The target is a bacterial protein containing a transcriptional coactivator p15 (PC4) C-terminal domain.

Target sequence: MKQVAQLDVTDNKRLVLSIGEFRGAERVDLRQYVKVKDTDEYIPTPKGINFSAEWIDDFVKMVEKLKEN

Starting nanobody, numbered sequentially along the chain: EVQLVESGGGVVQPGGSLRLSCAASGFTIGDYAMYWYRQAAGIERELIASIIEPDITWYVDSVKGRFTISRDNSENTMYLQMNSLRAEDTGLYYCARRKEDDVDPDVLTASDMGYWGQGTLVTVSS

Backbone model:
């Protein structure tokens, strides 16, 4: 998975958007990452969603609904 | 009873390969985030790899490109394929699983693991 964006939620937590191939299909992953103590490393947590890249346009449209109140 | 048992350690020359296994019992390995740690003499355990889903893996920089974490749910077993081994890879290798709770840690530490194996020794020497 290749990271395409991140949102720094706290000093220790990030929301990371990634894309990559898995078993011949392109996948998108949106996931919480947490800092490993005494390092500068952040690792993925089980809190996330993974979906087909074919849904990217639909996902963008869904997120844009938040701007319409 | 949850149990984790590592195997596959041994003595190997630099540049060599080993495959470690972590056999799980008492739970379905595919339902949990699983971790590999290593511990060199005189040093605290170091998190080196994790697997959450078949395609969500993480590696510490010192092992990227050389180590591959995987799991086989039909055998209820996690693996660590270690290639291009170096002397600094020598240590005791543990597999681990998170505690069973809903609370995310603010910072991930070894104390957030609820279950550990007994470890398997890897020695890389010329």
């Amino acid at each position: 998975m290749k990271q395409v964006a991140q949102l720094d939620v706290t000093d220790n937590k990030r929301l990371v958007l990634s894309i990559g191939e898995f078993r011949g299909a392109e996948r998108v992953d949106l996931r919480q990452y947490v800092k490993v103590k005494d390092t500068d490393e952040y690792i993925p947590t089980p809190k996330g969603i993974n979906f087909s890249a074919e849904w990217i346009d639909d996902f963008v449209k869904m997120v844009e609904k938040l701007k319409e109140n | 009873e949850v149990q984790l048992v590592e195997s596959g350690g041994g003595v190997v020359q630099p540049g060599g390969s080993l495959r470690l296994s972590c056999a799980a019992s008492g739970f379905t390995i595919g339902d949990y985030a699983m971790y590999w740690y290593r511990q060199a003499a005189g040093i605290e355990r170091e998190l080196i790899a994790s697997i959450i889903e078949p395609d969500i893996t993480w590696y510490v920089d010192s092992v990227k490109g050389r180590f591959t974490i995987s799991r086989d749910n039909s055998e209820n077993t996690m693996y660590l394929q270690m290639n291009s081994l170096r002397a600094e890879d020598t240590g005791l290798y543990y597999c681990a699983r998170r505690k069973e709770d809903d609370v995310d840690p603010d910072v991930l530490t070894a104390s957030d693991m609820g279950y550990w194996g007994q470890g398997t020794l890897v020695t890389v020497s010329s």

All structures and outcomes here come from computation, and none is an experimental measurement.

## Variant 1: positions 56 and 106

The binder changes isoleucine 56 to tryptophan in CDR2 and aspartate 106 to leucine in CDR3. Ile56 rests against target Arg31 and Pro44, while Asp106 hydrogen-bonds to target Asn12.

The variant is a poorer predicted binder, so the start remains the parent sequence. No reliable complex emerges. Crowding by tryptophan or the loss of a hydrogen-bonding side chain could be responsible.

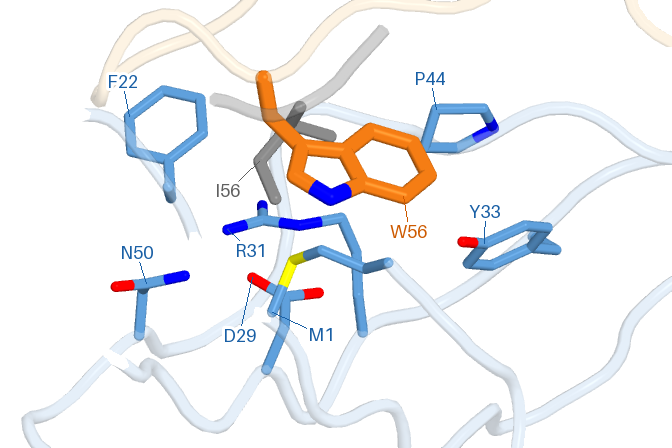
Isoleucine 56 to tryptophan near target Arg31 and Pro44, with the old side chain gray, the new one orange and target residues blue. Here and below, any dashes link polar atoms that lie close in one sampled model; the description keeps to bonds found in a majority of the models.

## Variant 2: position 54

A single CDR2 substitution, proline 54 to phenylalanine, replaces a residue lying against target Phe22.

This variant is expected to be a much stronger binder and becomes the parent sequence. Phe54 keeps that contact and also reaches target Asn50, while binder Ile52 shifts toward target Arg31. The larger aromatic ring probably covers this surface more fully than proline can.

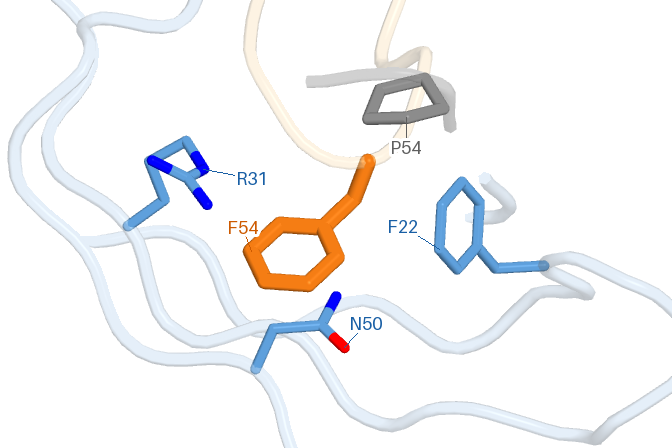
Proline 54 to phenylalanine, with target Phe22, Arg31 and Asn50.

## Variant 3: positions 52 and 108

The substitutions are isoleucine 52 to threonine and leucine 108 to proline. Ile52 touches target Arg31 and Pro44. Leu108 meets target Ile43, and its backbone hydrogen-bonds to the backbones of target Lys35 and Lys37.

A far poorer predicted binder results, with no dependable placement on the target, and it is set aside. Proline lacks an amide hydrogen and may break the backbone pairing, though threonine also removes nonpolar surface.

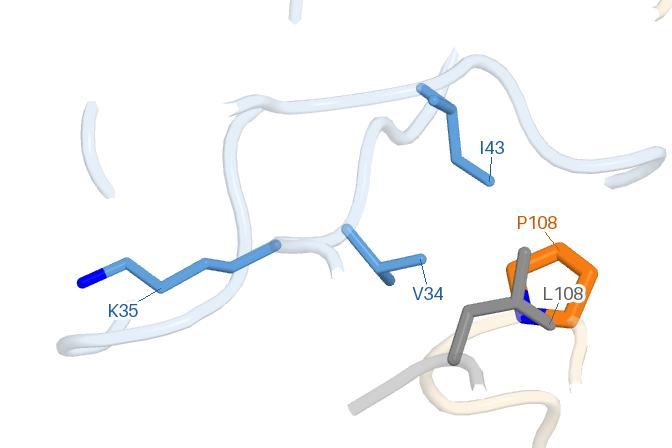
Leucine 108 to proline, with target Val34, Lys35 and Ile43.

## Variant 4: positions 52 and 108 again

Starting from the same contacts, this variant changes isoleucine 52 to leucine and leucine 108 to methionine.

It is a comparable predicted binder, and the parent sequence stands. Leu52 trades target Arg31 for Thr45 and Pro46. Met108 preserves the backbone pairing and touches target Val34, Val36 and Ile43. Both sites appear to accept hydrophobic residues of similar size.

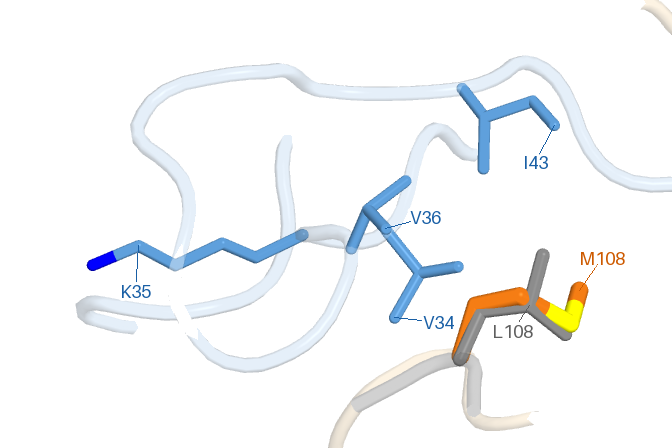
Leucine 108 to methionine, with target Val34, Val36 and Ile43.

## Variant 5: positions 58 and 104

Tryptophan 58 to methionine accompanies aspartate 104 to asparagine. Trp58 spans target Val36, Glu41, Ile43 and Pro44 and hydrogen-bonds to the target's Tyr42 backbone. Asp104 hydrogen-bonds to target Gln32 and forms a salt bridge with target Lys47.

The variant is expected to be a much weaker binder and is dropped. Met58 loses the Val36 contact and the hydrogen bond, while Asn104 adds contacts but forfeits the salt bridge. The missing ring, the missing charge or both may matter.

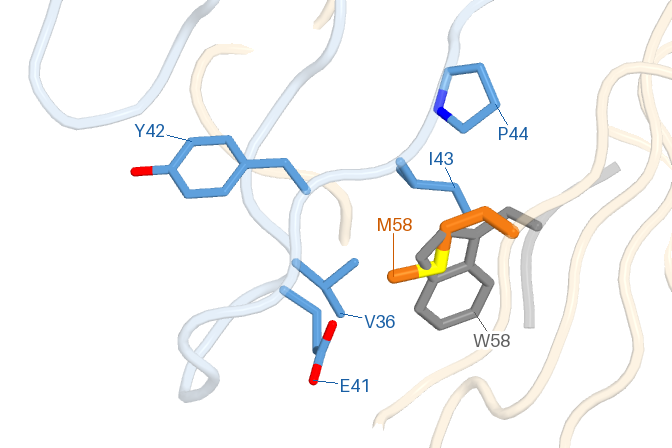
Tryptophan 58 to methionine, with target Val36 and Glu41 through Pro44.

## Variant 6: positions 50 and 109

The binder changes serine 50 to asparagine and threonine 109 to serine. The old residues touch target Ile43 and Lys37, respectively.

This is a better predicted binder, and both substitutions enter the parent sequence. Binder Asn50 hydrogen-bonds to the backbone of target Pro44, while Ser109 stays against target Lys37. The longer amide's new bond is a plausible cause, although neither substitution is tested alone.

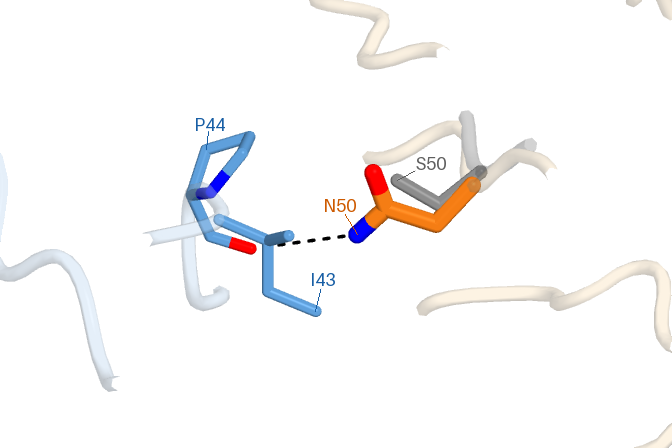
Serine 50 to asparagine, with target Ile43 and Pro44.

## Variant 7: positions 55 and 56

Next come aspartate 55 to tyrosine and isoleucine 56 to threonine. Asp55 lies beside target Phe22, and Ile56 contacts target Met1, Asp29, Arg31 and Pro44.

Expected to be a weaker binder, the variant is not kept. Tyr55 takes over the contact with target Asn50 from binder Phe54, and Thr56 hydrogen-bonds to target Asp29. Binder Glu53 loses its salt bridge to target Arg31, suggesting that the new contacts disturb more useful ones.

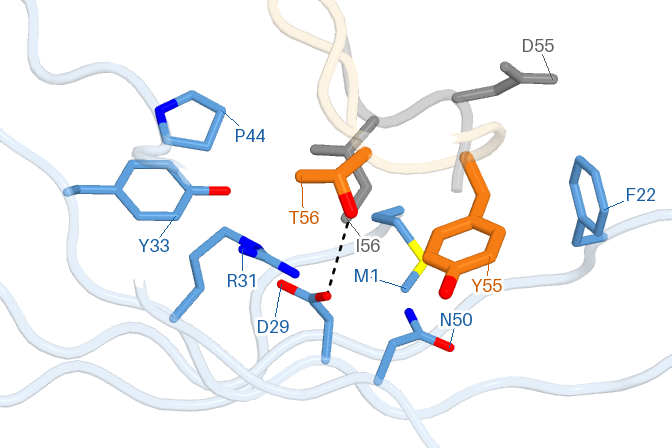
Aspartate 55 to tyrosine and isoleucine 56 to threonine, with target Phe22, Asp29, Arg31 and Asn50.

## Variant 8: positions 99 and 100

Lysine 99 to glutamate and glutamate 100 to serine alter two CDR3 residues that make no persistent contact with the target.

The result is a better predicted binder and becomes the parent sequence. Neither new residue engages the target steadily, but binder Asp101 and Asp102 gain backbone hydrogen bonds with target Lys47. The effect seems indirect, perhaps through loop shape or a more negative charge near the target's lysines.

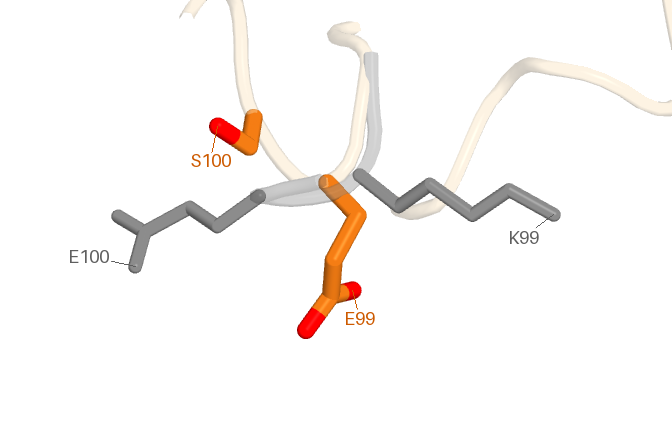
Lysine 99 to glutamate and glutamate 100 to serine, with no target residue near enough to show.

## Variant 9: positions 104 and 105

This variant combines aspartate 104 to glutamate with proline 105 to leucine. Asp104 now hydrogen-bonds to target Gln32 and Thr45 and lies against target Lys47. Pro105 only grazes target Lys13 and Val34.

It is expected to bind about equally well, leaving the parent sequence unchanged. Glu104 forms salt bridges with target Lys13 and Lys47, and Leu105 settles against target Val34. Losses, including the bond from binder Asp101 to target Lys47, may offset these gains.

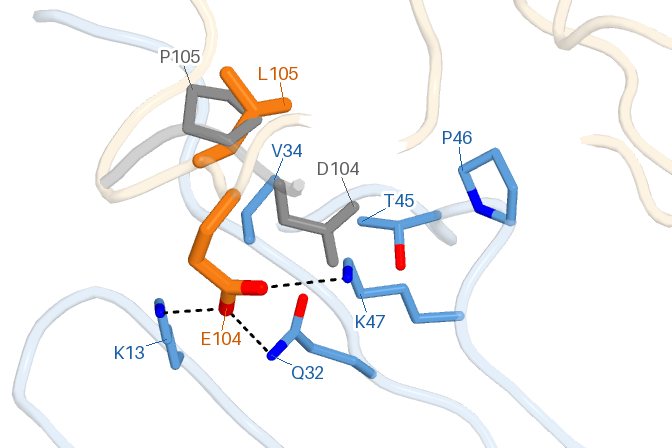
Aspartate 104 to glutamate and proline 105 to leucine, with target Lys13, Gln32, Val34 and Lys47.

## Variant 10: positions 33 and 54

Alanine 33 to valine, in CDR1, is paired with phenylalanine 54 to glutamine. Ala33 touches target Pro46, and Phe54 covers target Phe22 and Asn50.

The pair gives a poorer predicted binder and is discarded. Val33 retains its contact, but Gln54 reaches only target Phe22, and binder Glu53 loses its salt bridge. Removing the aromatic ring is the likelier cause, though valine may contribute.

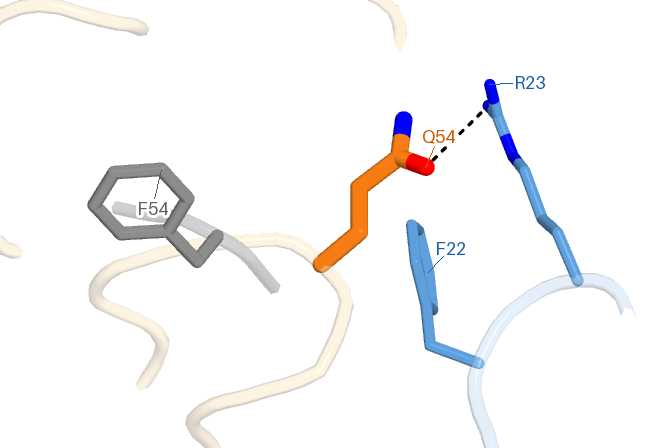
Phenylalanine 54 to glutamine near target Phe22 and Arg23, with the old binder superimposed on the new pose.

## Variant 11: positions 106 and 107

The substitutions are aspartate 106 to histidine and valine 107 to glutamine. Asp106 hydrogen-bonds to target Asn12, and Val107 sits against target Asn12 and Lys37.

Predicted binding is essentially unchanged, so the parent sequence stays. Both new side chains hydrogen-bond to target Asn12, and Gln107 keeps valine's contacts. This patch appears to tolerate different polar groups.

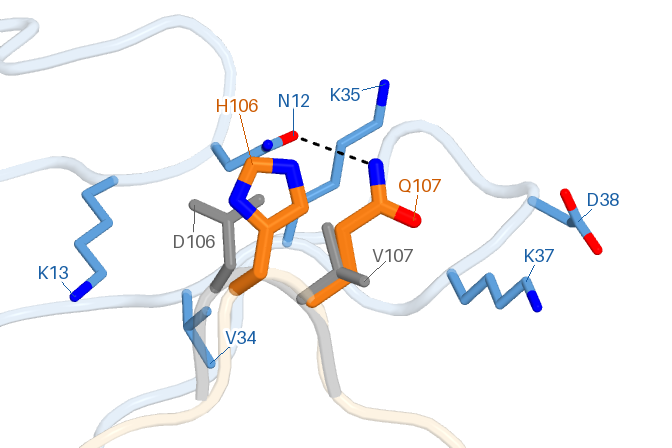
Aspartate 106 to histidine and valine 107 to glutamine, with target Asn12 and Lys37.

## Variant 12: position 55

Aspartate 55 to glutamate lengthens a side chain that touches target Phe22.

The variant is a similar predicted binder and is not adopted. Glu55 makes the same contact with the same charge, so the extra methylene group apparently adds little.

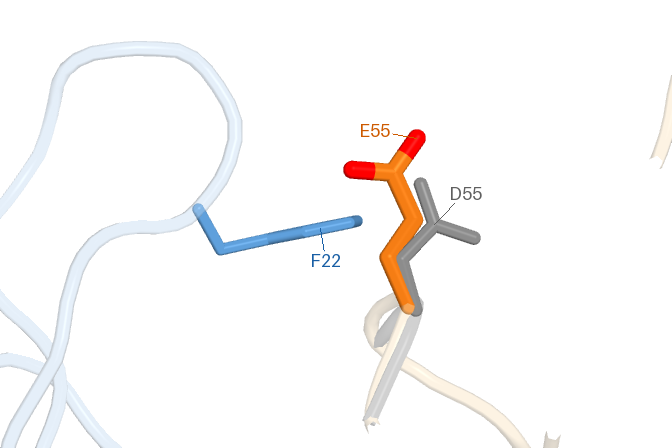
Aspartate 55 to glutamate, with target Phe22.

## Variant 13: positions 33 and 108

Here the binder changes alanine 33 to serine and leucine 108 to lysine. Ala33 meets target Pro46, while Leu108 touches target Ile43 and pairs with the target backbone at Lys35 and Lys37.

This variant is expected to be a far weaker binder and is rejected. Ser33 hardly reaches target Pro46, and Lys108 loses both the pairing and the Ile43 contact. A positive charge probably suits this hydrophobic, lysine-flanked site poorly, but serine's share cannot be separated.

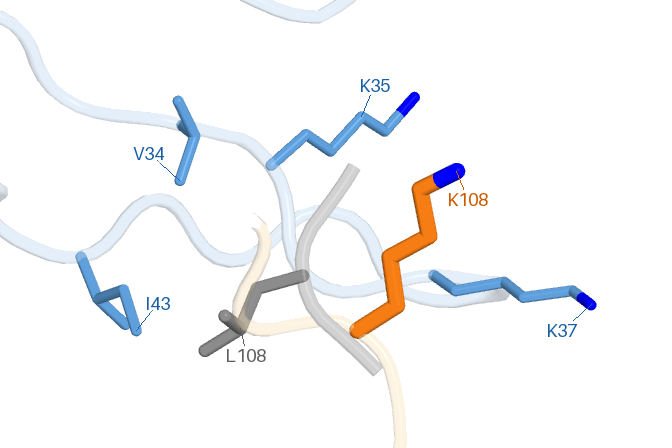
Leucine 108 to lysine, with target Lys35, Lys37 and Ile43.

## Variant 14: positions 52 and 107

Isoleucine 52 to valine comes with valine 107 to tryptophan. Ile52 contacts target Arg31, Pro44 and Thr45, and Val107 contacts target Asn12 and Lys37.

The outcome is a comparable predicted binder, and the parent sequence is retained. Val52 keeps all three contacts, whereas Trp107 touches only target Lys37. Binder Glu53 loses its salt bridge as binder Asp104 gains one with target Lys13, so the changes may balance.

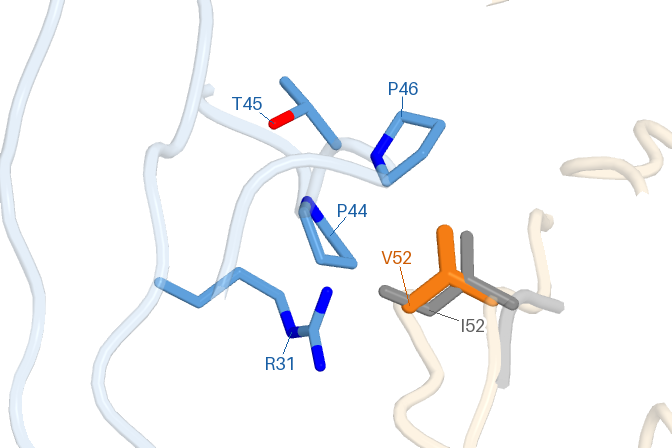
Isoleucine 52 to valine, with target Arg31, Pro44, Thr45 and Pro46.

## Variant 15: positions 54 and 107

Phenylalanine 54 to glycine replaces the ring beside target Phe22 and Asn50, and valine 107 to glutamate alters the residue beside target Asn12 and Lys37.

The variant is a much poorer predicted binder and is not carried forward. Gly54 scarcely contacts target Phe22, while Glu107 adds a salt bridge to target Lys35. Lost packing and a more flexible CDR2 probably outweigh any benefit from that bridge.

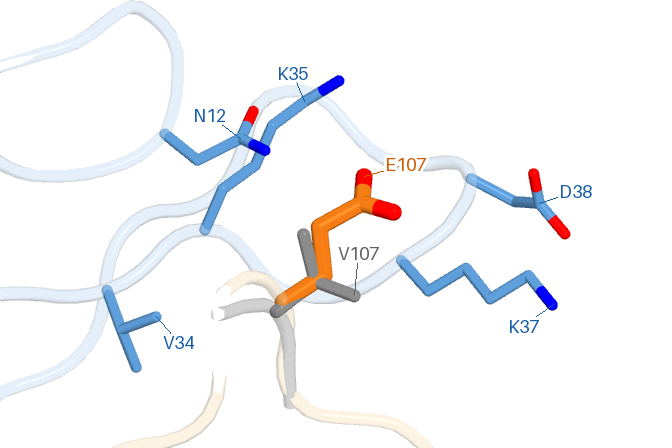
Valine 107 to glutamate, with target Asn12, Lys35 and Lys37.

## Variant 16: position 54

Phenylalanine 54 to lysine changes only the residue covering target Phe22 and Asn50.

It is expected to give a weaker binder, so the parent sequence holds. Lys54 touches target Asn50 but leaves Phe22. This isolated substitution supports the inference that the site favors aromatic packing.

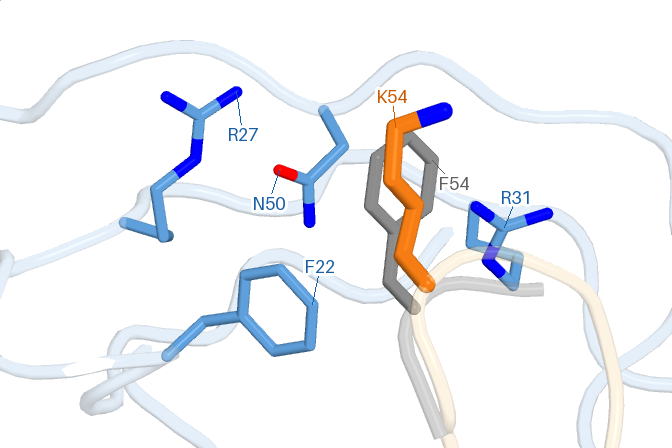
Phenylalanine 54 to lysine, with target Phe22, Arg27, Arg31 and Asn50.

## What the predictions favor

The best design is variant 8, a far better predicted binder than the start, with a confidently modelled interface. It carries Asn50, Phe54, Glu99, Ser100 and Ser109.

Its sequence: EVQLVESGGGVVQPGGSLRLSCAASGFTIGDYAMYWYRQAAGIERELIANIIEFDITWYVDSVKGRFTISRDNSENTMYLQMNSLRAEDTGLYYCARRESDDVDPDVLSASDMGYWGQGTLVTVSS

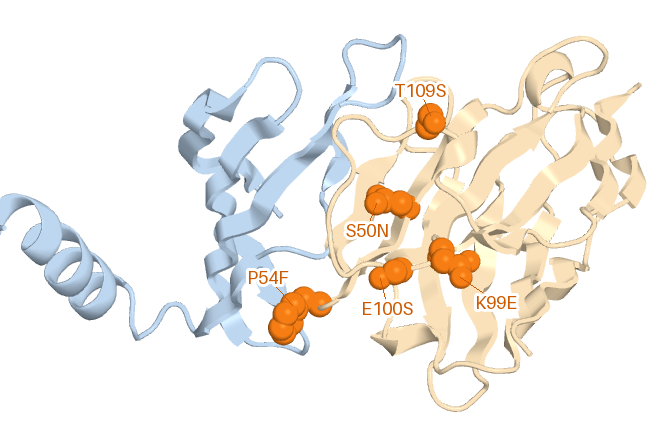
The final complex, with the target pale blue, the binder pale orange and side chains that differ from the start as orange spheres.

In CDR2, the predictions favor phenylalanine at position 54 against target Phe22 and Asn50, the only gain traced to a single substitution. Paired substitutions suggest keeping aliphatic residues at 52 and 56 near target Pro44, tryptophan at 58 over target Ile43, and asparagine at 50 to bond with the target backbone.

In CDR3, they favor leucine or methionine at 108, with its backbone paired to target Lys35 and Lys37, and an acidic residue at 104 near target Lys47. Glu99 and Ser100 help as a pair, apparently indirectly. Position 106 accepts aspartate or histidine as a partner for target Asn12, and 107 tolerates varied sizes.

The predictions argue against giving up the ring at 54. Less certainly, because the substitutions come in pairs, they also disfavor proline or lysine at 108, threonine at 52 or 56, tryptophan at 56, and removing the ring at 58 along with the charge at 104.